Engineer: The target is phosphoribosyl-AMP cyclohydrolase from Nesterenkonia: MSSSEETETAETPEPSTPEPSSPESEQPGSVFEAVRFNADGLVPVITQDAETSEVLMLAWMNAEALGITLATRQGVYFSRSRQELWRKGATSGNVQHVVSLALDCDGDTVLMRVQQSGPACHTGTTTCFTGREITDA

The starting design is an 82-residue minibinder: QHHLSFDEIFEDIKASFYKLYEKYREEFLKYLEENPDLYERLQEKFFKQIEKSGQSPEIEERINIIILYFLLRKFLKALKAQ

In silico complex, binder last:
Amino acid sequence: MSSSEETETAETPEPSTPEPSSPESEQPGSVFEAVRFNADGLVPVITQDAETSEVLMLAWMNAEALGITLATRQGVYFSRSRQELWRKGATSGNVQHVVSLALDCDGDTVLMRVQQSGPACHTGTTTCFTGREITDA
Amino acid sequence: QHHLSFDEIFEDIKASFYKLYEKYREEFLKYLEENPDLYERLQEKFFKQIEKSGQSPEIEERINIIILYFLLRKFLKALKAQ
């Protein structure tokens, strides 16, 4: 049982904290700290049309893809199968101009709102889910 | 904030970089001197994702700030690990 202690307010000498550096307590607070990348260094990204609110696609980013996206306002992702960065629309011209980013409550999913040029899916459909509904019989 | 504007996010990164850079300047510059290929490799990888016609001094500056921020984070992780 801890008891209340009667303590007069007194000047407390500030202990000087001896350094050598302890950088763990000095880590920065930024979007890269707020995003919870998984064990493979990846975060899922739901890409949404900023005007229609349609979900266009889901893809993945590592920290580098996120950084390039932030620097360029272009949707840049990480291909898990190819193990490489890719910019959406680099071949097709169907590029994405990033309007905003949001994180889910746990920070482990990114919602990216874009102005999409042309179809978002390589199959030519507006979204990668267009025409692929699974219905109950 | 769950919805941050594009510019707000970048300015937060830039501010975080300079705050840490001011604190660790000497050690970080030594780290970069000892690992010169790290900056060059990130620069090549990042600039590969933009076409020459899309380059501007502003975009180049943003890319370089992001690269330096990544290297600063890598440096801080190296200080934490033995």

Where does it sit?

Analyst: Its three helices cover the target helix bearing Ala63, Glu64, Gly67, Ile68, Leu70 and Ala71. Around that lie target Gly29 to Glu33, Arg73, and strands carrying Leu85 to Arg87 and Val98 to Ala102. Every structure and effect here is computed, with no binding measurements behind it.

Engineer: What about His2→Val/Leu76→Val in the binder? Neither original residue has a steady contact.

Analyst: It is predicted to be neutral, so the starting design remains the reference, our best so far. Val2 only grazes target Ala102 and Leu103, and Val76 stays clear.

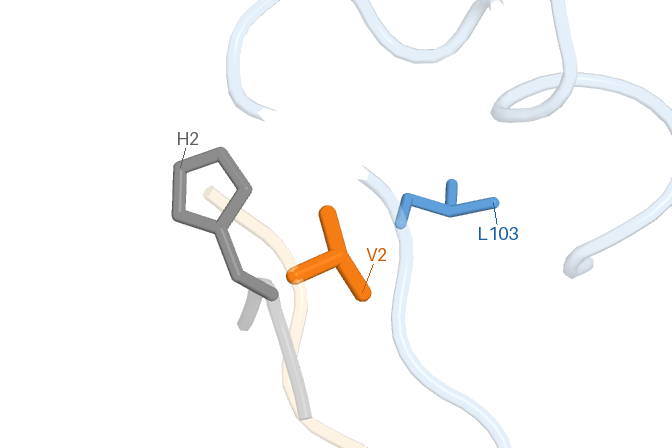
His2→Val near target Leu103, with the old binder overlaid on the new pose, the old side chain gray, the new orange and the target blue. In every panel, a dashed line is a polar contact in that particular model; only those that persist from model to model count as bonds in the text.

Engineer: And Ile66→Tyr/Phe70→Val, in helix 3? Ile66 rests on target Phe32 and Gly67, Phe70 on target Phe32, Ala63 and Glu64.

Analyst: Predicted affinity is far lower, and no reliable pose emerges. Tyrosine may crowd the target helix while valine leaves a gap, but the effects can't be separated.

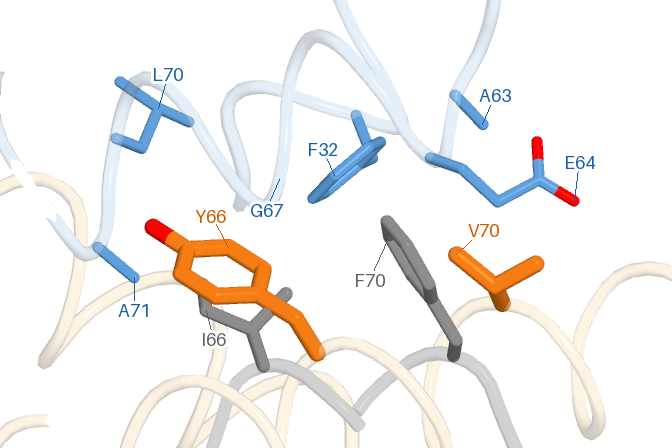
Ile66→Tyr/Phe70→Val with target Phe32, Ala63, Glu64 and Gly67.

Engineer: Take His2→Gln/Ile13→Arg/Gln49→Met. Ile13, in helix 1, touches target Val31 and Phe32. Gln49, in helix 2, meets target Ile68 and Leu85, and its backbone hydrogen-bonds to Arg87.

Analyst: This mutant underperforms in silico. Gln2 stays free, Met49 adds target Val76 and Trp86, and Arg13 trades target Val31 for a hydrogen bond to Ser30. The binder shifts, and its Tyr69 loses target Ser30 and Phe32. A charge on that hydrophobic patch may be the cost.

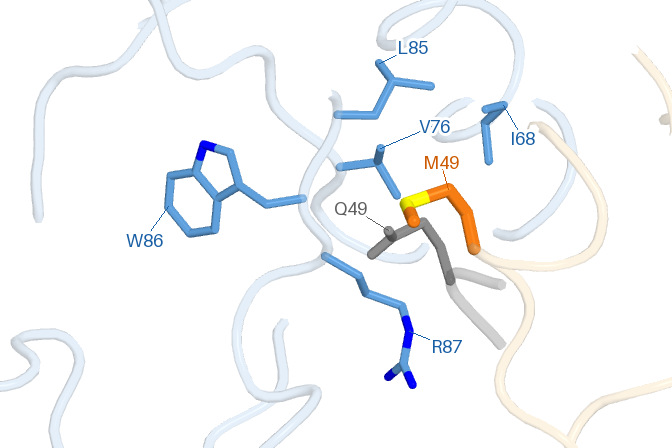
Gln49→Met with target Ile68, Val76 and Leu85 to Arg87.

Engineer: How does Leu20→Arg/Phe46→Ser fare? Leu20 has no lasting contact, while Phe46 lies against target Glu64 and Ile68.

Analyst: It is predicted to destabilize the complex. Arg20 pairs with target Glu33, but Ser46 keeps only Ile68. The pose moves, and binder Glu51 and Arg73 lose their salt bridges. Serine probably cannot replace the ring's packing.

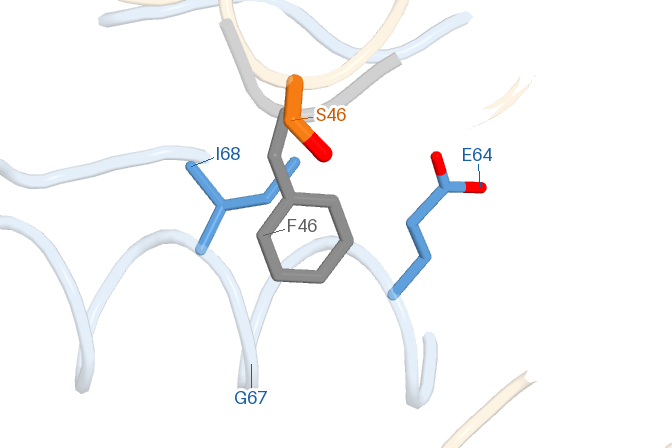
Phe46→Ser with target Glu64, Gly67 and Ile68.

Engineer: What of Lys19→Arg/Phe70→Leu? Lys19 has no steady partner, and Phe70 covers target Phe32, Ala63 and Glu64.

Analyst: Predicted affinity is higher, and this becomes the reference. Leu70 keeps those partners, and Arg19 brushes target Gln27 and Gly29. In a shifted pose, binder Ile13 and Ser16 engage target Ser30, and Gln1 bonds to the backbone of target Leu103. Leucine may let the helices settle better, though either replacement could contribute.

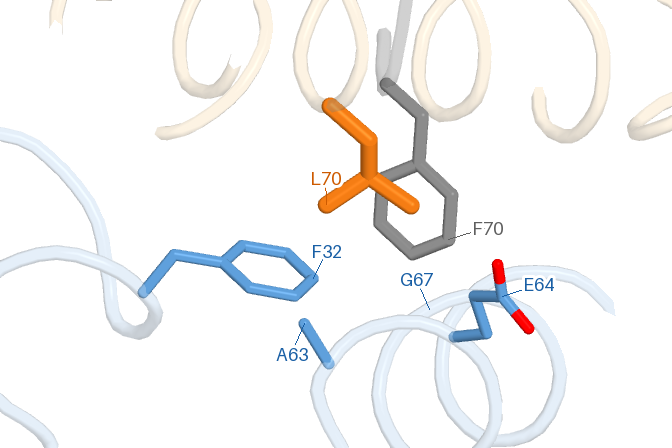
Phe70→Leu with target Phe32, Ala63, Glu64 and Gly67.

Engineer: Consider Tyr24→Phe/Lys45→Tyr/Ile59→Lys. Tyr24 is off the interface, Lys45 salt-bridges target Glu64 and touches Leu85, and Ile59 skims target Ala71 and Thr72.

Analyst: It is predicted to be deleterious. Tyr45 retains only Leu85, Lys59 skims Ala71, and Phe24 stays clear. Binder Leu42 also leaves target Glu64, and Gln49 loses a hydrogen bond to target Arg87. The missing salt bridge is a plausible cause.

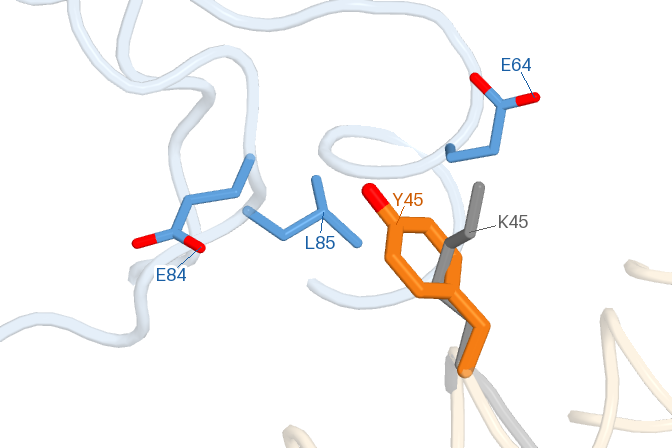
Lys45→Tyr with target Glu64, Glu84 and Leu85.

Engineer: And Gln49→Met/Lys80→Arg? Gln49 holds target Ile68, Leu85 and Arg87, while Lys80 holds nothing.

Analyst: Predicted affinity is about unchanged. Arg80 grazes target Glu24. Met49 gains target Val76 and Trp86 but gives up glutamine's bond to the Arg87 backbone, perhaps an even trade.

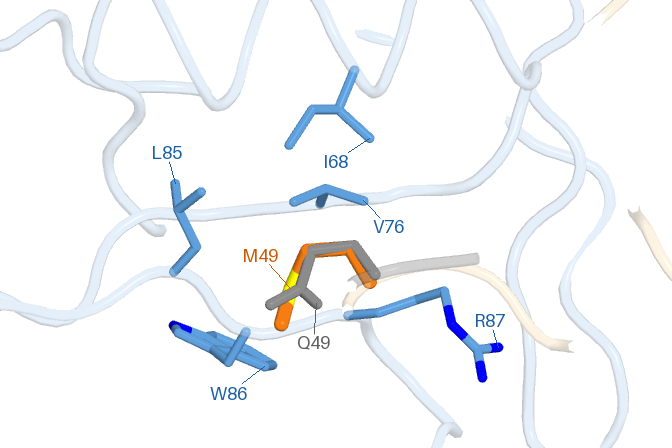
Gln49→Met beside target Ile68, Val76 and Leu85 to Arg87.

Engineer: What happens with Phe6→Tyr/Lys23→His? Phe6 sits against target Leu70, Arg73, Val98 and Val99, and Lys23 is off the interface.

Analyst: It is predicted to be harmless. His23 stays clear, and Tyr6 hydrogen-bonds to the target backbone at Thr69, Leu70 and Arg73. Binder Ile9 and Ile13 lose some packing, which may cancel any gain.

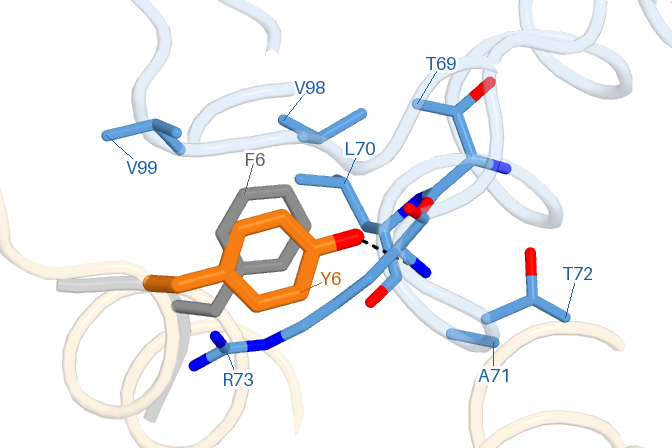
Phe6→Tyr with target Thr69 to Arg73, Val98 and Val99.

Engineer: How about Ile9→Thr/Ile66→His? Ile9 contacts target Val31 and Leu70, and Ile66 target Gly67 and Ala71.

Analyst: Predicted affinity is much lower. The binder shifts, Thr9 loses Val31, and His66 adds target Leu70. Glycine lets a helix approach closely, so a polar ring probably fits poorly opposite Gly67, though threonine's reduced hydrophobic surface may also matter.

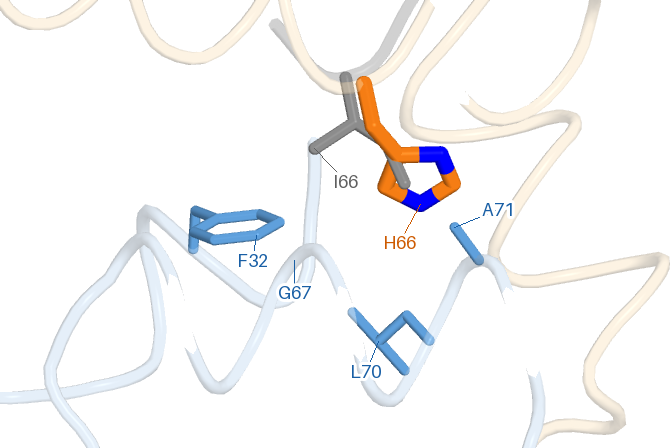
Ile66→His with target Phe32, Gly67, Leu70 and Ala71.

Engineer: Take binder Leu20→Thr/Tyr69→Phe/Leu70→Met. Leu20 is off the interface, Tyr69 bonds to target Ser30 and Glu33 and leans on Phe32, and Leu70 covers target Phe32, Ala63 and Glu64.

Analyst: The mutant is predicted to be neutral. Thr20 stays clear, Met70 keeps the same partners, and Phe69 keeps its packing without the hydrogen bonds. The hydroxyl appears dispensable.

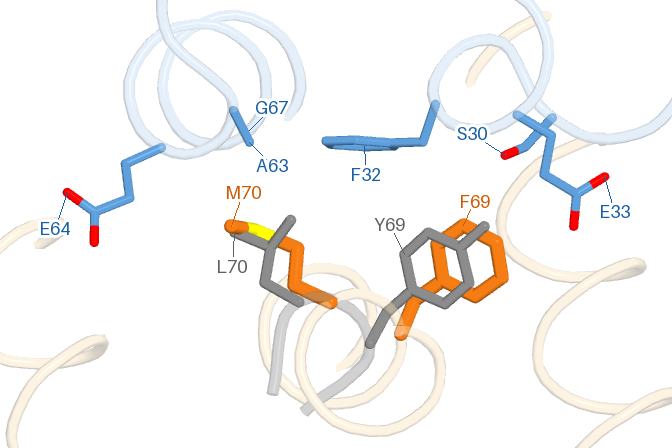
Tyr69→Phe/Leu70→Met with target Ser30, Phe32, Glu33, Ala63 and Glu64.

Engineer: And Ile13→Leu/Gln49→Arg? Ile13 spans target Ser30 to Phe32, and Gln49 meets target Ile68, Leu85 and Arg87.

Analyst: That is predicted to be harmful. Leu13 loses Val31, and Arg49's side chain bonds to the backbone of Leu85 instead of Arg87. Poorer packing or a positive charge near target Arg87 could be responsible.

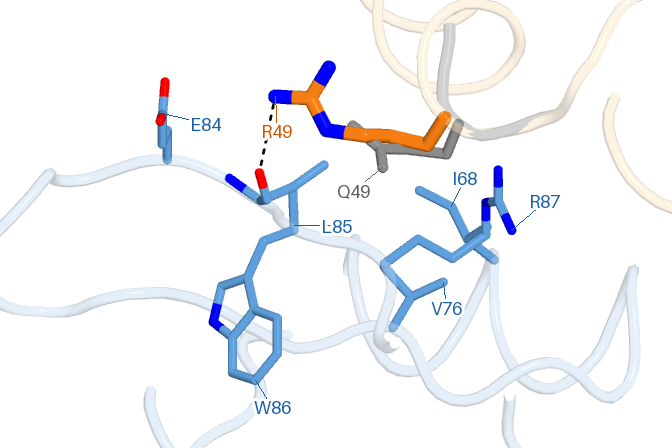
Gln49→Arg with target Ile68, Val76 and Glu84 to Arg87.

Engineer: What about Tyr39→Lys/Tyr69→Leu? Of the two, only Tyr69 engages the target, at Ser30, Phe32 and Glu33.

Analyst: It roughly matches the reference in silico. Lys39 stays clear and Leu69 keeps just Phe32, suggesting that even the ring is optional.

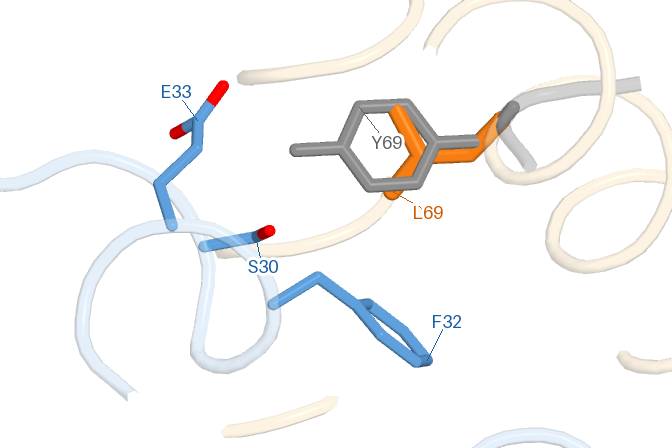
Tyr69→Leu with target Ser30, Phe32 and Glu33.

Engineer: And Tyr18→Phe/Gln49→Met? Tyr18 has no steady contact, and Gln49 still meets target Ile68, Leu85 and Arg87.

Analyst: This is predicted to be neutral. Phe18 stays clear, and Met49 again reaches target Val76 and Trp86. Methionine seems tolerated, which points toward Ile13→Arg as the liability in the earlier mutant containing both.

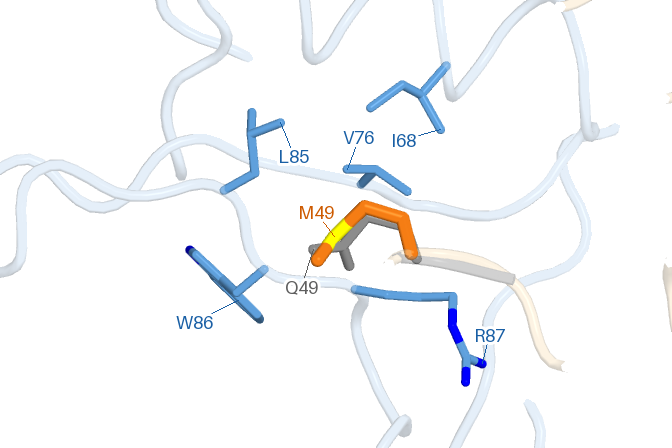
Gln49→Met, with the old binder overlaid on the new pose, near target Ile68, Val76 and Leu85 to Arg87.

Engineer: Consider Leu42→Ile/Lys45→Arg/Ile63→Leu. Leu42 touches target Glu64, Lys45 pairs with it and touches Leu85, and Ile63 just reaches target Ala71.

Analyst: It outperforms the reference in silico and takes its place. Leu63 nestles against target Ile68 and Ala71, Arg45 keeps the salt bridge but leaves Leu85, and Ile42 only brushes Glu64. Fuller hydrophobic packing by Leu63 is a likely reason, although no mutant isolates it.

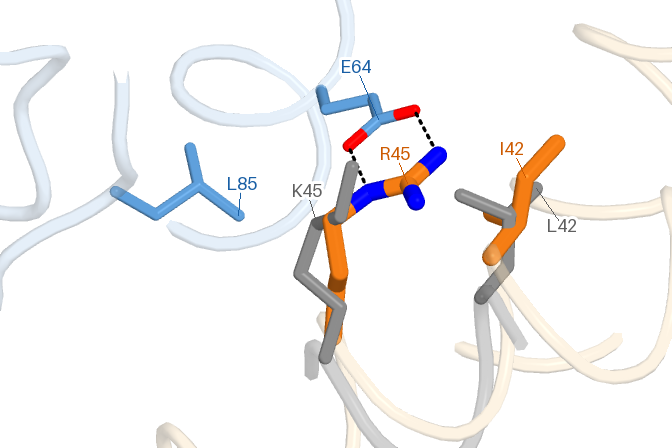
Leu42→Ile/Lys45→Arg with target Glu64 and Leu85.

Engineer: What of binder Glu33→Asp/Glu34→Arg, in helix 1? Neither has a lasting target contact.

Analyst: Predicted affinity is essentially the same. The pose moves, but both positions remain off the interface.

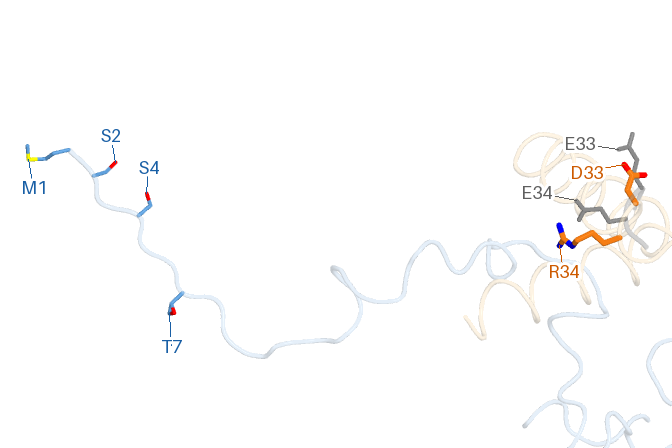
Glu33→Asp/Glu34→Arg with target Met1, Ser2, Ser4 and Thr7.

Engineer: How does Phe6→Pro/Lys23→Arg fare? Phe6 now covers target Leu70, Arg73 and Val98 to Ser100, and Lys23 is clear of the target.

Analyst: It is predicted to stabilize the complex and becomes the reference. Pro6 keeps target Leu70, Arg73 and Val98, while Arg23 stays clear. The binder resettles: its Glu58 pairs with target Arg73, Ile59 meets target Thr72, and Arg62 bonds to the backbone of target Leu70. Proline suits the start of a helix and may permit this seating, though Arg23 could contribute.

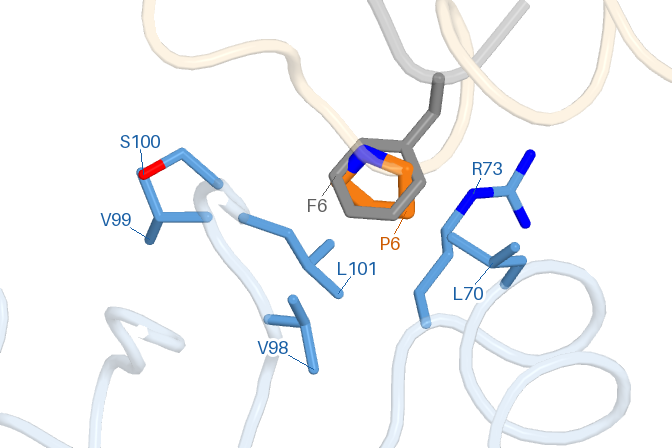
Phe6→Pro with target Leu70, Arg73 and Val98 to Leu101.

Engineer: And binder Glu58→Leu/Ile66→Val/Leu70→Lys? Glu58 pairs with target Arg73, Ile66 rests on target Gly67, and Leu70 covers target Phe32, Ala63 and Glu64.

Analyst: Predicted affinity is lower. In a shifted pose, Leu58 loses the salt bridge, Val66 keeps Gly67, and Lys70 pairs with Glu64 but leaves Phe32 and Ala63. The new charge pair apparently cannot repay those losses.

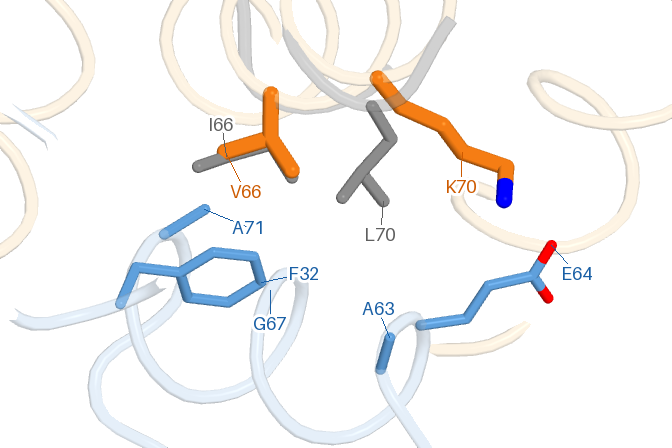
Ile66→Val/Leu70→Lys with target Phe32, Ala63, Glu64 and Gly67.

Engineer: What about Ile13→Tyr/Gln49→Val? Ile13 now touches only target Phe32, and Gln49 target Ile68, Leu85 and Arg87.

Analyst: It is predicted to be neutral. The pose changes and Tyr13 adds target Val31 and Leu70. Val49 gains target Trp86 but loses Ile68 and the side-chain bond to Arg87, so the effects may offset.

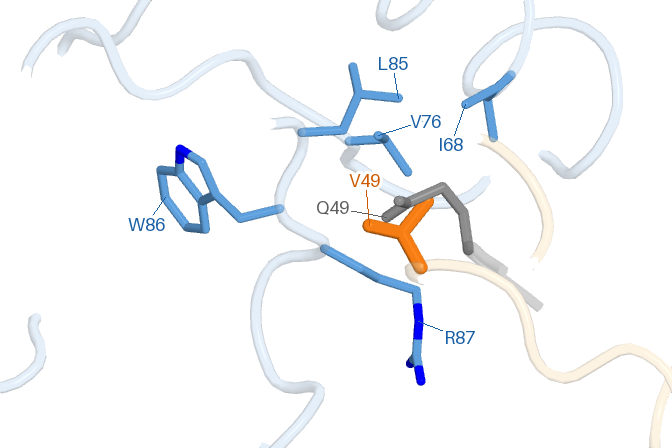
Gln49→Val with target Ile68, Val76 and Leu85 to Arg87.

Engineer: Which design is best overall?

Analyst: The one carrying Phe6→Pro/Lys19→Arg/Lys23→Arg/Leu42→Ile/Lys45→Arg/Ile63→Leu/Phe70→Leu: QHHLSPDEIFEDIKASFYRLYERYREEFLKYLEENPDLYERIQERFFKQIEKSGQSPEIEERLNIIILYLLLRKFLKALKAQ

Its predicted affinity is far higher than the starting design's, and its interface is confidently modelled.

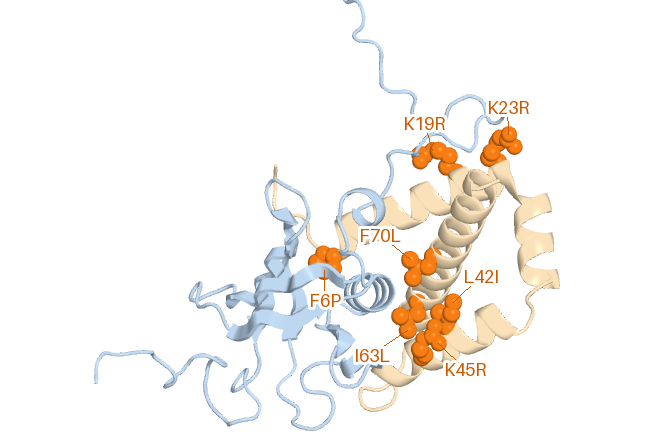
The final complex, with the target pale blue, the binder pale orange and side chains that differ from the start as orange spheres.

Engineer: So what does this target want from a binder?

Analyst: The predictions favor an aliphatic face on binder helix 3: Leu63 against target Ile68 and Ala71, Ile66 over target Gly67, and leucine or methionine at binder position 70 by target Phe32. Binder Ile9, Ile13 and Phe46 extend that hydrophobic surface, and Pro6 fits by target Val98. Around it they favor complementary charges, with binder Arg45 facing target Glu64, binder Asp7 and Glu58 facing target Arg73, and binder Arg73 facing target Glu33. Binder position 49 bonds through its backbone to target Arg87 and accepts glutamine or methionine, while position 69 accepts tyrosine, phenylalanine or leucine.

Since replacements come in groups, individual blame is an inference. Still, the predictions disfavor rings at binder position 66, small polar residues at 9 or 46, positive charges at 13, 49 or 70, and losing the salt bridges at 45 or 58.